# Reading a nanobody interface on a DinB-like protein

A helix tyrosine stands out on this target, a DinB-like domain-containing protein from Deinococcus: all three CDR loops of the starting nanobody converge on it. Every structure and binding effect described here is computed, and none is measured.

Target sequence: MGIKARHLIGLAALGGLAWYLRDKNLTHVIARGALDFPASKQNPSQLLKALEDTQTQLSRKFRDLPDTPENRKQLGHILAIERWGTNRLKVFNGAEYHKDSSHEYYPADDATWEDLMNQFVETRLETIRVGQEALANGKDQKVEHNQLGPLSPAGWLKYLNYHAYLEATKFKKAEPVSTQEAQDSGSQTPGLQS

Starting nanobody: QVQLQESGGGLVQPGGSLRLSCAASGLTPGIFAMGWFRQAPGKEREFVAMIDLIDGDTDYADSVKGRFTISRDNGKNTVYLQMDSLKPEDTAVYYCAAVAFGDGDTDDGDLSISWGQGTQVTVSS

Structure prediction before any mutation:
């Protein structure tokens, strides 16, 4: 087998390339086993209730988080993925498939934390509405995920719910107030009030 | 990156038992599923068992149902594979896999799949 020079870089990691290609195939198998197949065991009411419960849980969590650029970026990411996936779910409901990606669905750069929290509630409500219809319409159909391969409506919904739930663990909390109060009382605040 | 350490492999007679362990370290809150795959010489890696770390649901390959049990340690990202009634055809390198969501916004919610180095299970009469 003849190998060109640019493939020699790949051949320096030949075990890595062959392993990588096997991993992509295994990624589809794992995604179906971890998402699509387990979701197929749940009835639609259970799956939709899980989406509602997660929305309530995360909305409460977001109210307690500090408004920082990092946290706004993280919530924007959660919104973008869910909007993208919910739009993909519409294919089960008769929309034409178009390969797109989540970066087309980011909220406005200047959205406030309150705007983003409201958008999350609206987005999840749309996911539930579209998802309920997709579960009824497309139980024998699958729609392509850009990485994970084809998923059923139930698999898509489980993916979106787990993505939001797990990505929500990555927010940054404020530092303890007692530490800040000790440092702030040593700062010049009383001298500035004069 | 999630890192995985398997243990518990070895040599056992047919009908015997082994318990494999896999400990995950790194960004633990991002893992939502862990499982076991195996690869016999000259064959493709095949699914054995998987556990959903969020809701506890389990799944098994038909060839191991009733003989193998996957479980997890509460509060830790450690999973176990209890293998009972072992047969010569169970001989393989067993690999742990962990499934998490990847970092950042570089891709469309891509999964990050981590694999252990593997542990040899040999069932020989």
């Amino acid at each position: 087998m003849g190998i060109k020079a640019r493939h020699l870089i790949g051949l320096a990691a030949l075990g890595g390339l062959a392993w990588y290609l096997r991993d992509k195939n295994l990624t589809h198998v794992i995604a179906r086993g971890a998402l699509d197949f387990p979701a197929s065991k749940q009835n639609p009411s259970q799956l939709l209730k899980a989406l509602e419960d997660t929305q309530t849980q995360l909305s409460r969590k977001f109210r307690d988080l500090p408004d920082t650029p990092e946290n706004r970026k993280q919530l924007g990411h959660i919104l973008a993925i869910e909007r993208w996936g919910t739009n993909r779910l519409k294919v089960f409901n008769g929309a034409e498939y178009h390969k797109d990606s989540s970066h087309e669905y980011y909220p406005a750069d200047d959205a406030t934390w309150e705007d983003l929290m409201n958008q999350f509630v609206e987005t999840r409500l749309e996911t539930i509405r579209v998802g309920q219809e997709a579960l009824a319409n497309g139980k024998d159909q699958k729609v392509e995920h850009n990485q994970l391969g084809p998923l059923s409506p139930a698999g898509w919904l489980k993916y979106l719910n787990y993505h939001a739930y797990l990505e929500a663990t990555k927010f940054k909390k404020a530092e303890p107030v007692s530490t800040q109060e000790a440092q702030d009382s040593g700062s010049q605040t009383p001298g500035l009030q004069s | 990156q999630v890192q995985l350490q398997e243990s518990g492999g070895g040599l056992v007679q047919p009908g015997g038992s082994l318990r494999l362990s896999c400990a995950a370290s790194g960004l633990t809150p991002g893992i939502f599923a862990m499982g076991w795959f195996r690869q016999a010489p000259g064959k493709e890696r095949e699914f054995v068992a998987m556990i959903d770390l969020i809701d506890g649901d389990t799944d098994y390959a038909d060839s191991v149902k009733g003989r193998f049990t996957i479980s997890r340690d509460n509060g830790k990202n450690t999973v176990y594979l209890q293998m009972d009634s072992l047969k010569p055809e169970d001989t393989a390198v067993y690999y742990c896999a962990a499934v998490a969501f990847g970092d950042g916004d570089t891709d469309d919610g891509d999964l990050s799949i981590s694999w252990g180095q593997g542990t040899q299970v040999t069932v020989s009469s």

Numbering runs sequentially along each chain, without an antibody scheme. Mutations are always in the binder, and the residues they contact are the target's. Each mutant is built from and compared with the baseline, the best design so far. Mutations come in groups, so explanations are inferences.

## F101S and G109W

Problem: In CDR3, F101 rests against target Y159, Y162, H163 and L166, while the G109 backbone hydrogen-bonds to Y159. Do F101S and G109W damage the interface?

Solution: Yes, predicted binding suffers greatly, and the baseline stays. No reliable pose emerges. Serine probably leaves an aromatic patch uncovered, and tryptophan may crowd the loop.

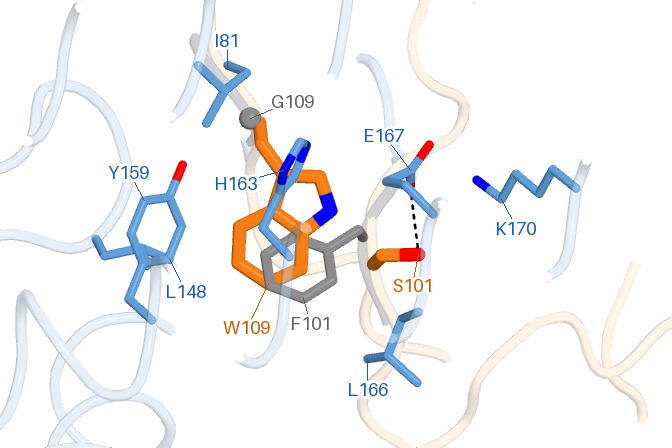
G109W and F101S near target Y159, H163 and L166, with old side chains gray, new ones orange and target residues blue. In every panel, a dashed line is a polar contact in that particular model; only those that persist from model to model count as bonds in the text.

## V99Y and F101Q

Problem: CDR3's V99 touches target I30, and F101 covers the patch around Y162. Do V99Y and F101Q hurt binding?

Solution: Yes, severely in the prediction, so both are dropped. The binder cannot be placed with confidence. Glutamine may be too polar for the patch, or tyrosine too large beside I30.

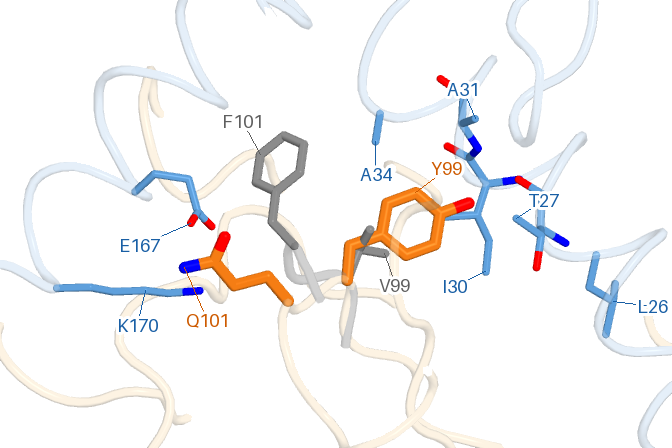
F101Q and V99Y, laid onto the baseline's pose, with target I30, A34 and E167.

## P29D and T106P

Problem: P29 in CDR1 grazes target L166, and T106 in CDR3 has no lasting contact. Verdict on P29D and T106P?

Solution: Predicted to be beneficial, and this mutant becomes the baseline. D29 still only grazes L166, while the P106 backbone hydrogen-bonds to target S102. The pose shifts: binder D107 bonds to N146 and D110 to H77, although D108 loses some hydrogen bonds. Proline may steady the loop in a useful shape.

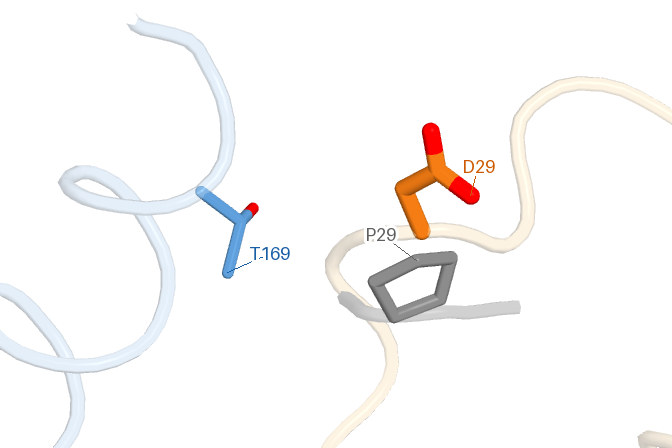
P29D beside target T169.

## I54L, A100S and L111V

Problem: I54 in CDR2 lies against target Y162, Y165 and L166. In CDR3, A100 has no regular partner, while L111 touches L148 and Y159 and bonds to Q147 through its backbone. Do I54L, A100S and L111V make the binder stick better?

Solution: Yes, predicted binding improves, and all three are carried forward. L54 keeps the same neighbors, S100 finds none, and V111 nestles against Q147 and L148. Binder A33 now meets A34. A subtly better hydrophobic fit is plausible.

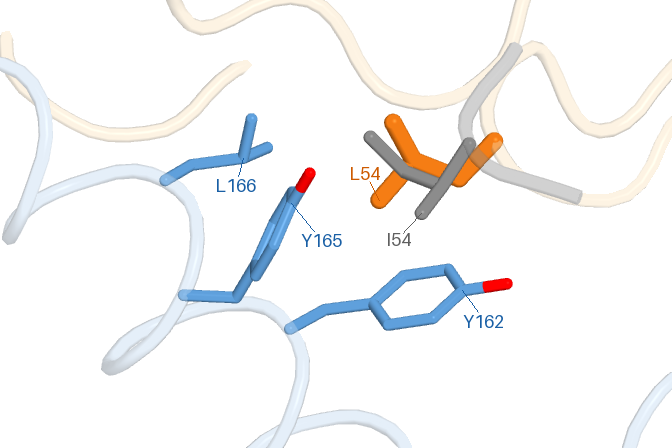
I54L among target Y162, Y165 and L166.

## T58H and G104P

Problem: The backbone of CDR2's T58 hydrogen-bonds to target K41, and CDR3's G104 has no stable contact. Do T58H and G104P damage the interface?

Solution: No, they likely benefit binding and join the baseline. H58 merely brushes target F37, and P104 has no steady partner. Elsewhere, binder D52 and D57 reach P38 and D103 bonds to Q147, while P106 and D107 lose some contacts. Any benefit seems indirect, perhaps through a stiffer CDR3.

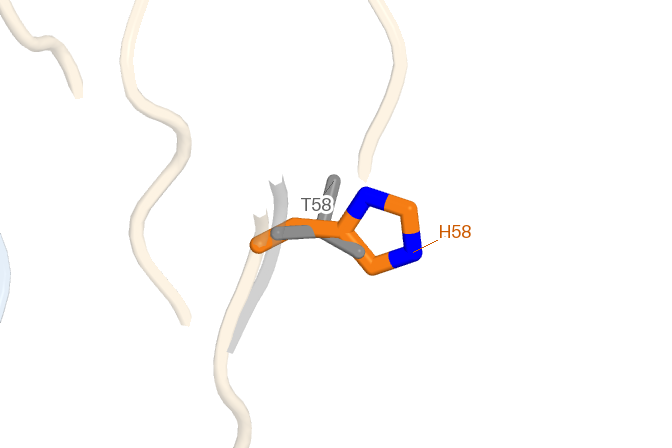
T58H, with no target residue close enough to draw.

## D59P and I113V

Problem: D59 in CDR2 leans on target F37, and I113 in CDR3 spans T27 and I30. Do D59P and I113V hurt binding?

Solution: Yes, the computed loss is large, and neither is kept. P59 touches G33 and target F37, but V113 reaches only I30, and binder E44 leaves R22. Valine may be too short, or proline may strain the backbone.

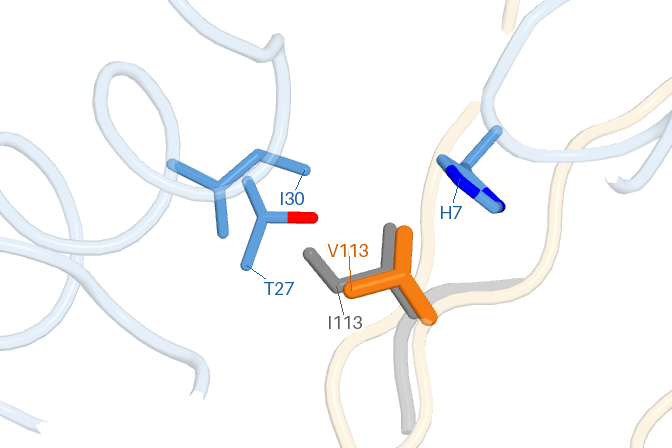
I113V near target T27 and I30.

## D59V, D110Q and I113N

Problem: D59 touches target F37, and I113 touches T27 and I30. CDR3's D110 hydrogen-bonds to H77, H163 and Q147, close to the like-charged E167. Verdict on D59V, D110Q and I113N?

Solution: Strongly detrimental in the prediction, so the baseline stands. The pose moves, with V59 on G33 and target F37, Q110 on I81, and N113 hardly reaching L26 and T27. Lost histidine bonds and lost hydrophobic cover probably outweigh new salt bridges to K158.

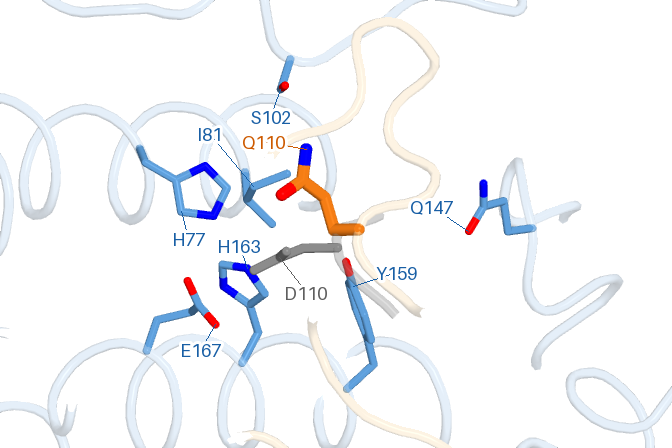
D110Q with target H77, I81, H163 and E167.

## G109H and D110Q

Problem: The G109 backbone bonds to target Q147 and Y159, while D110 engages H77 and H163 near E167. Do G109H and D110Q make the binder stick better?

Solution: No, predicted binding is much worse, and both are discarded. Q110 bonds to both histidines and to E167, which looks favorable. However, H109 trades glycine's backbone bonds for contacts with N146 and Q147, and binder D103 and D107 lose hydrogen bonds. The turn may need glycine, or the histidines may prefer aspartate.

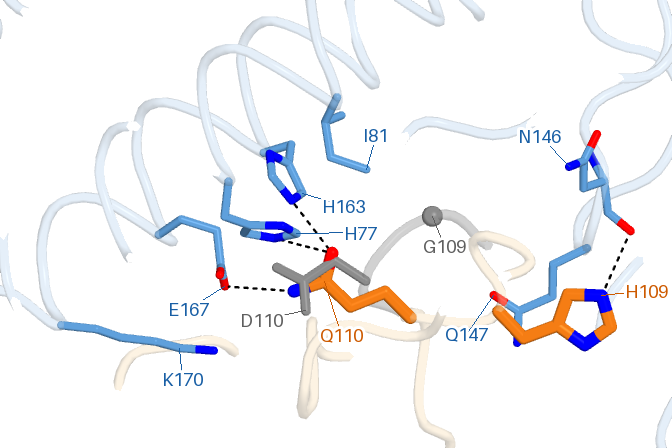
D110Q and G109H near target H77, N146, Q147 and H163.

## M50E, D57K and F101L

Problem: In CDR2, M50 covers target I30, G33 and A34, and D57 touches P38 and K41. F101 fills the patch around Y162, extending to E167. Do M50E, D57K and F101L damage the interface?

Solution: Yes, modelled binding falls sharply, and the baseline remains. E50 retains only G33, K57 moves to target F37, and L101 keeps the patch but loses E167. Glutamate probably suits the nonpolar helix face poorly, and lysine may be repelled by K41.

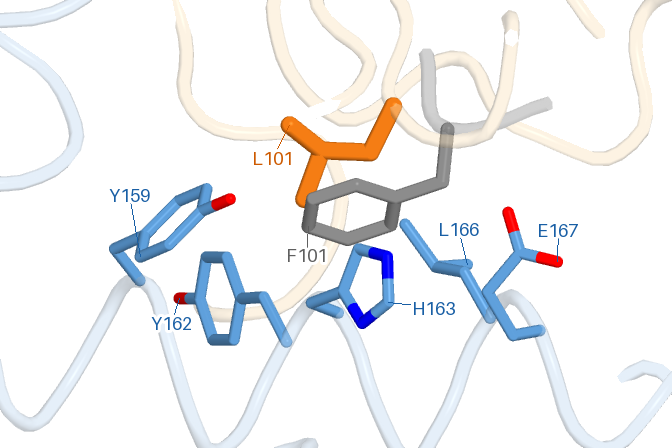
F101L beside target Y159, Y162, H163, L166 and E167.

## A33E and D103E

Problem: A33 in CDR1 sits against target A34, and D103 in CDR3 bonds to Q147. Do A33E and D103E hurt binding?

Solution: Yes, a large loss is predicted, so neither stays. E33 still meets A34, but E103 has no lasting partner, the pose shifts and binder F47 leaves V29. A bulky charge may fit badly where alanine met alanine.

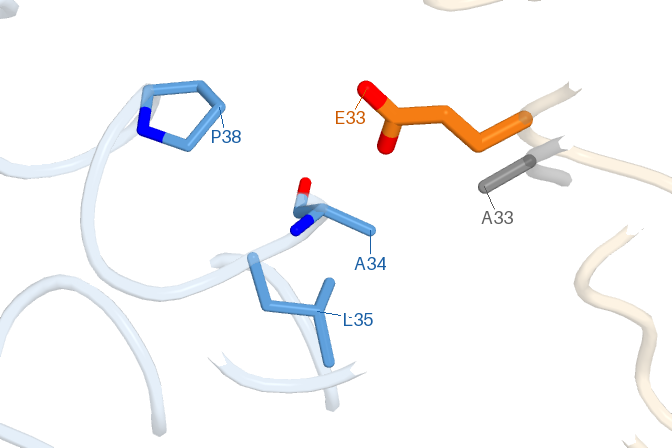
A33E near target A34, L35 and P38.

## D103F and D108E

Problem: D103 bonds to target Q147, while its CDR3 neighbor D108 bonds to N146 and rests against N146 and Q147. Verdict on D103F and D108E?

Solution: Predicted to be detrimental, and the baseline holds. F103 finds no steady contact, and E108 only touches Q147. Both hydrogen bonds disappear, suggesting that short aspartates suit these target amides.

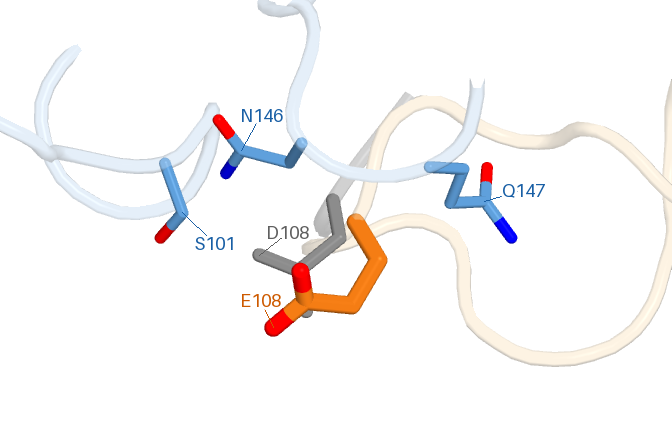
D108E with target S101, N146 and Q147.

## L54I, P106V and V111L

Problem: L54 touches target Y162, Y165 and L166, P106 touches H77, and V111 meets Q147 and L148. Do L54I, P106V and V111L make the binder stick better?

Solution: No, computed binding is far worse, and the mutant is set aside. I54 and L111, both starting residues, keep the same partners, but V106 loses H77. Contacts with R22 and P38 also fade. Losing proline's rigidity may contribute, though the reversions could too.

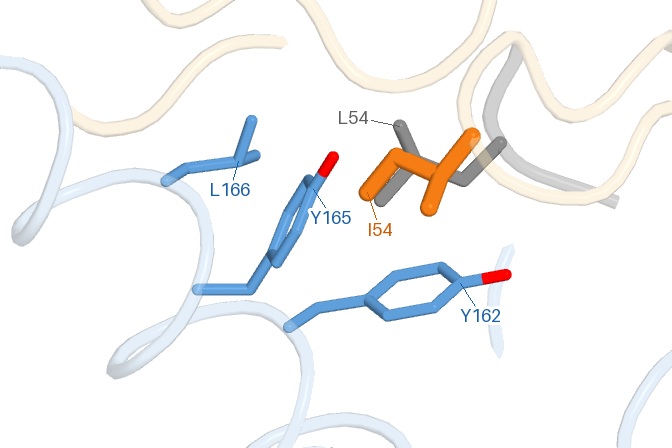
L54I against target Y162, Y165 and L166.

## G109P and V111L

Problem: G109 bonds to target Q147 and Y159 through its backbone, and V111 bonds to Q147 while touching L148. Do G109P and V111L damage the interface?

Solution: Yes, predicted binding suffers heavily, and both are rejected. P109 reaches I81 and W84, and L111 keeps L148, but their backbone hydrogen bonds vanish. Proline lacks an amide hydrogen and may distort the turn.

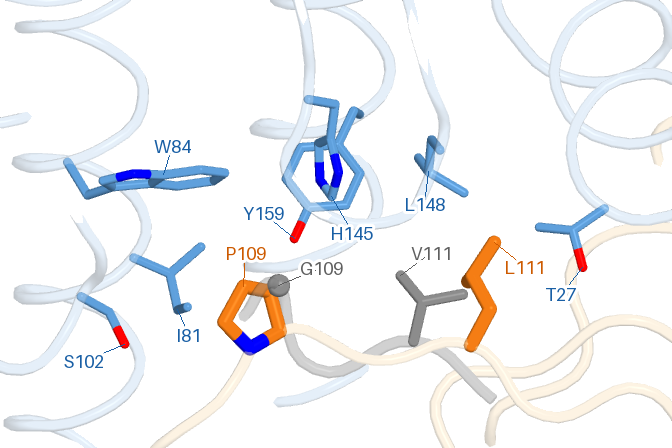
G109P and V111L near target I81, W84, L148 and Y159.

## F32V and D59S

Problem: F32 in CDR1 bridges target L35 and Y162, and D59 touches target F37. Do F32V and D59S hurt binding?

Solution: Yes, badly in the prediction, so the baseline is unchanged. No trustworthy pose appears. Valine may be too small to bridge the two helices, though D59S could share responsibility.

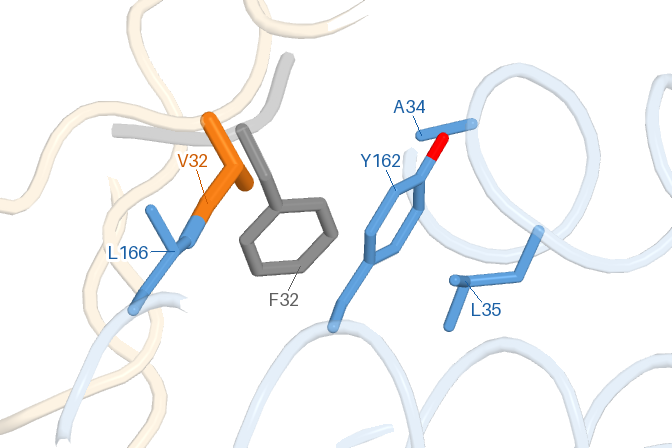
F32V among target A34, L35, Y162 and L166.

## L54Y and V99I

Problem: L54 lies across target Y162, Y165 and L166, while V99 only skims I30 and A34. Verdict on L54Y and V99I?

Solution: Predicted to be highly detrimental, and neither is adopted. I99 settles on I30, but Y54 loses Y162 while keeping Y165 and L166. The ring may be too bulky for a spot that accepts leucine or isoleucine.

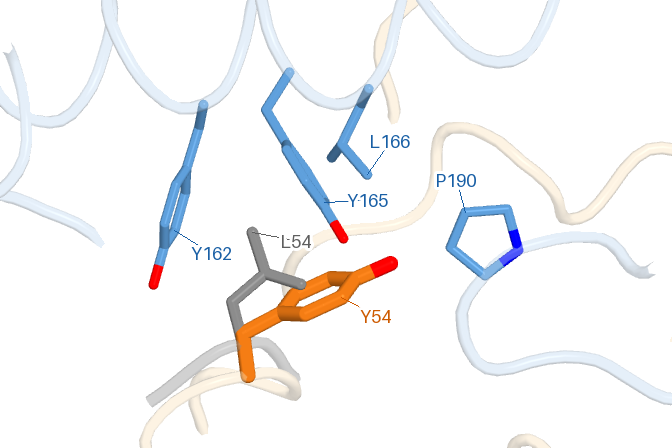
L54Y with target Y162, Y165 and L166.

## D55G, D59H and V111Q

Problem: CDR2's D55 forms a salt bridge with target K158 and a hydrogen bond with Y162. D59 touches target F37, and V111 meets Q147 and L148. Do D55G, D59H and V111Q make the binder stick better?

Solution: No, predicted binding drops steeply, and the baseline is retained. The pose shifts. H59 keeps target F37 and bonds to the G33 backbone, but G55 scarcely reaches Y162 and Q111 has no stable partner. Losing both a charge pair and a hydrophobic contact probably explains the decline.

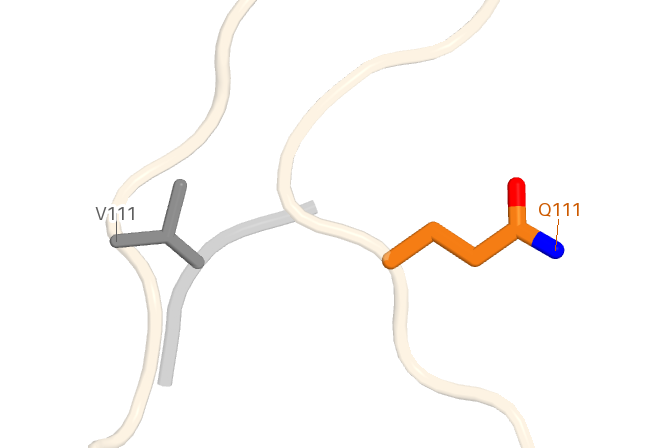
V111Q, with the old binder laid onto the new pose and no target residue close enough to draw.

## What this target wants

The best design carries P29D, I54L, T58H, A100S, G104P, T106P and L111V. Its modelled interface is confident, and its predicted binding is far better than the start's.

Final nanobody: QVQLQESGGGLVQPGGSLRLSCAASGLTDGIFAMGWFRQAPGKEREFVAMIDLLDGDHDYADSVKGRFTISRDNGKNTVYLQMDSLKPEDTAVYYCAAVSFGDPDPDDGDVSISWGQGTQVTVSS

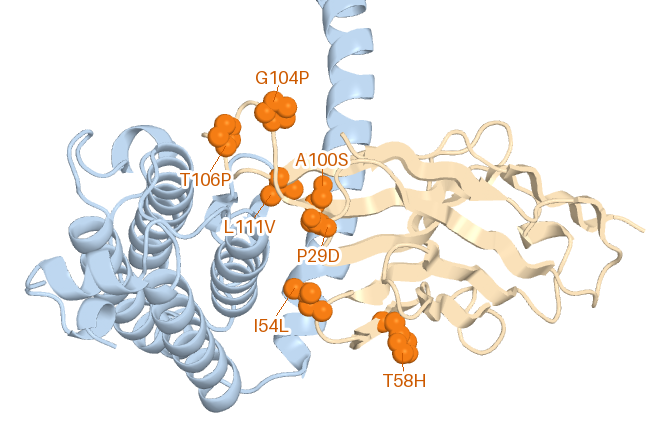
The whole final complex, with the target pale blue, the binder pale orange and side chains that differ from the start as orange spheres.

The predictions favor surrounding target Y162 with aromatic binder residues F32 and F101, aliphatic L54, and hydrogen-bonding D52 and D55, the last also pairing with K158. Along target L26 to A34, they favor nonpolar cover from binder A33, F37, F47, M50, I113 and W115.

In CDR3, they favor prolines at 104 and 106, glycine at 109 and a compact hydrophobe at 111. Aspartates at 103, 108 and 110 suit target Q147, N146 and the H77 and H163 pair, respectively.

No mutation is tested alone, but the predictions argue against shrinking either phenylalanine near Y162, giving binder position 109 a side chain, or putting polar groups on the nonpolar helix face. Every mutant replacing binder D59 also fares badly, though its contacts do not explain why.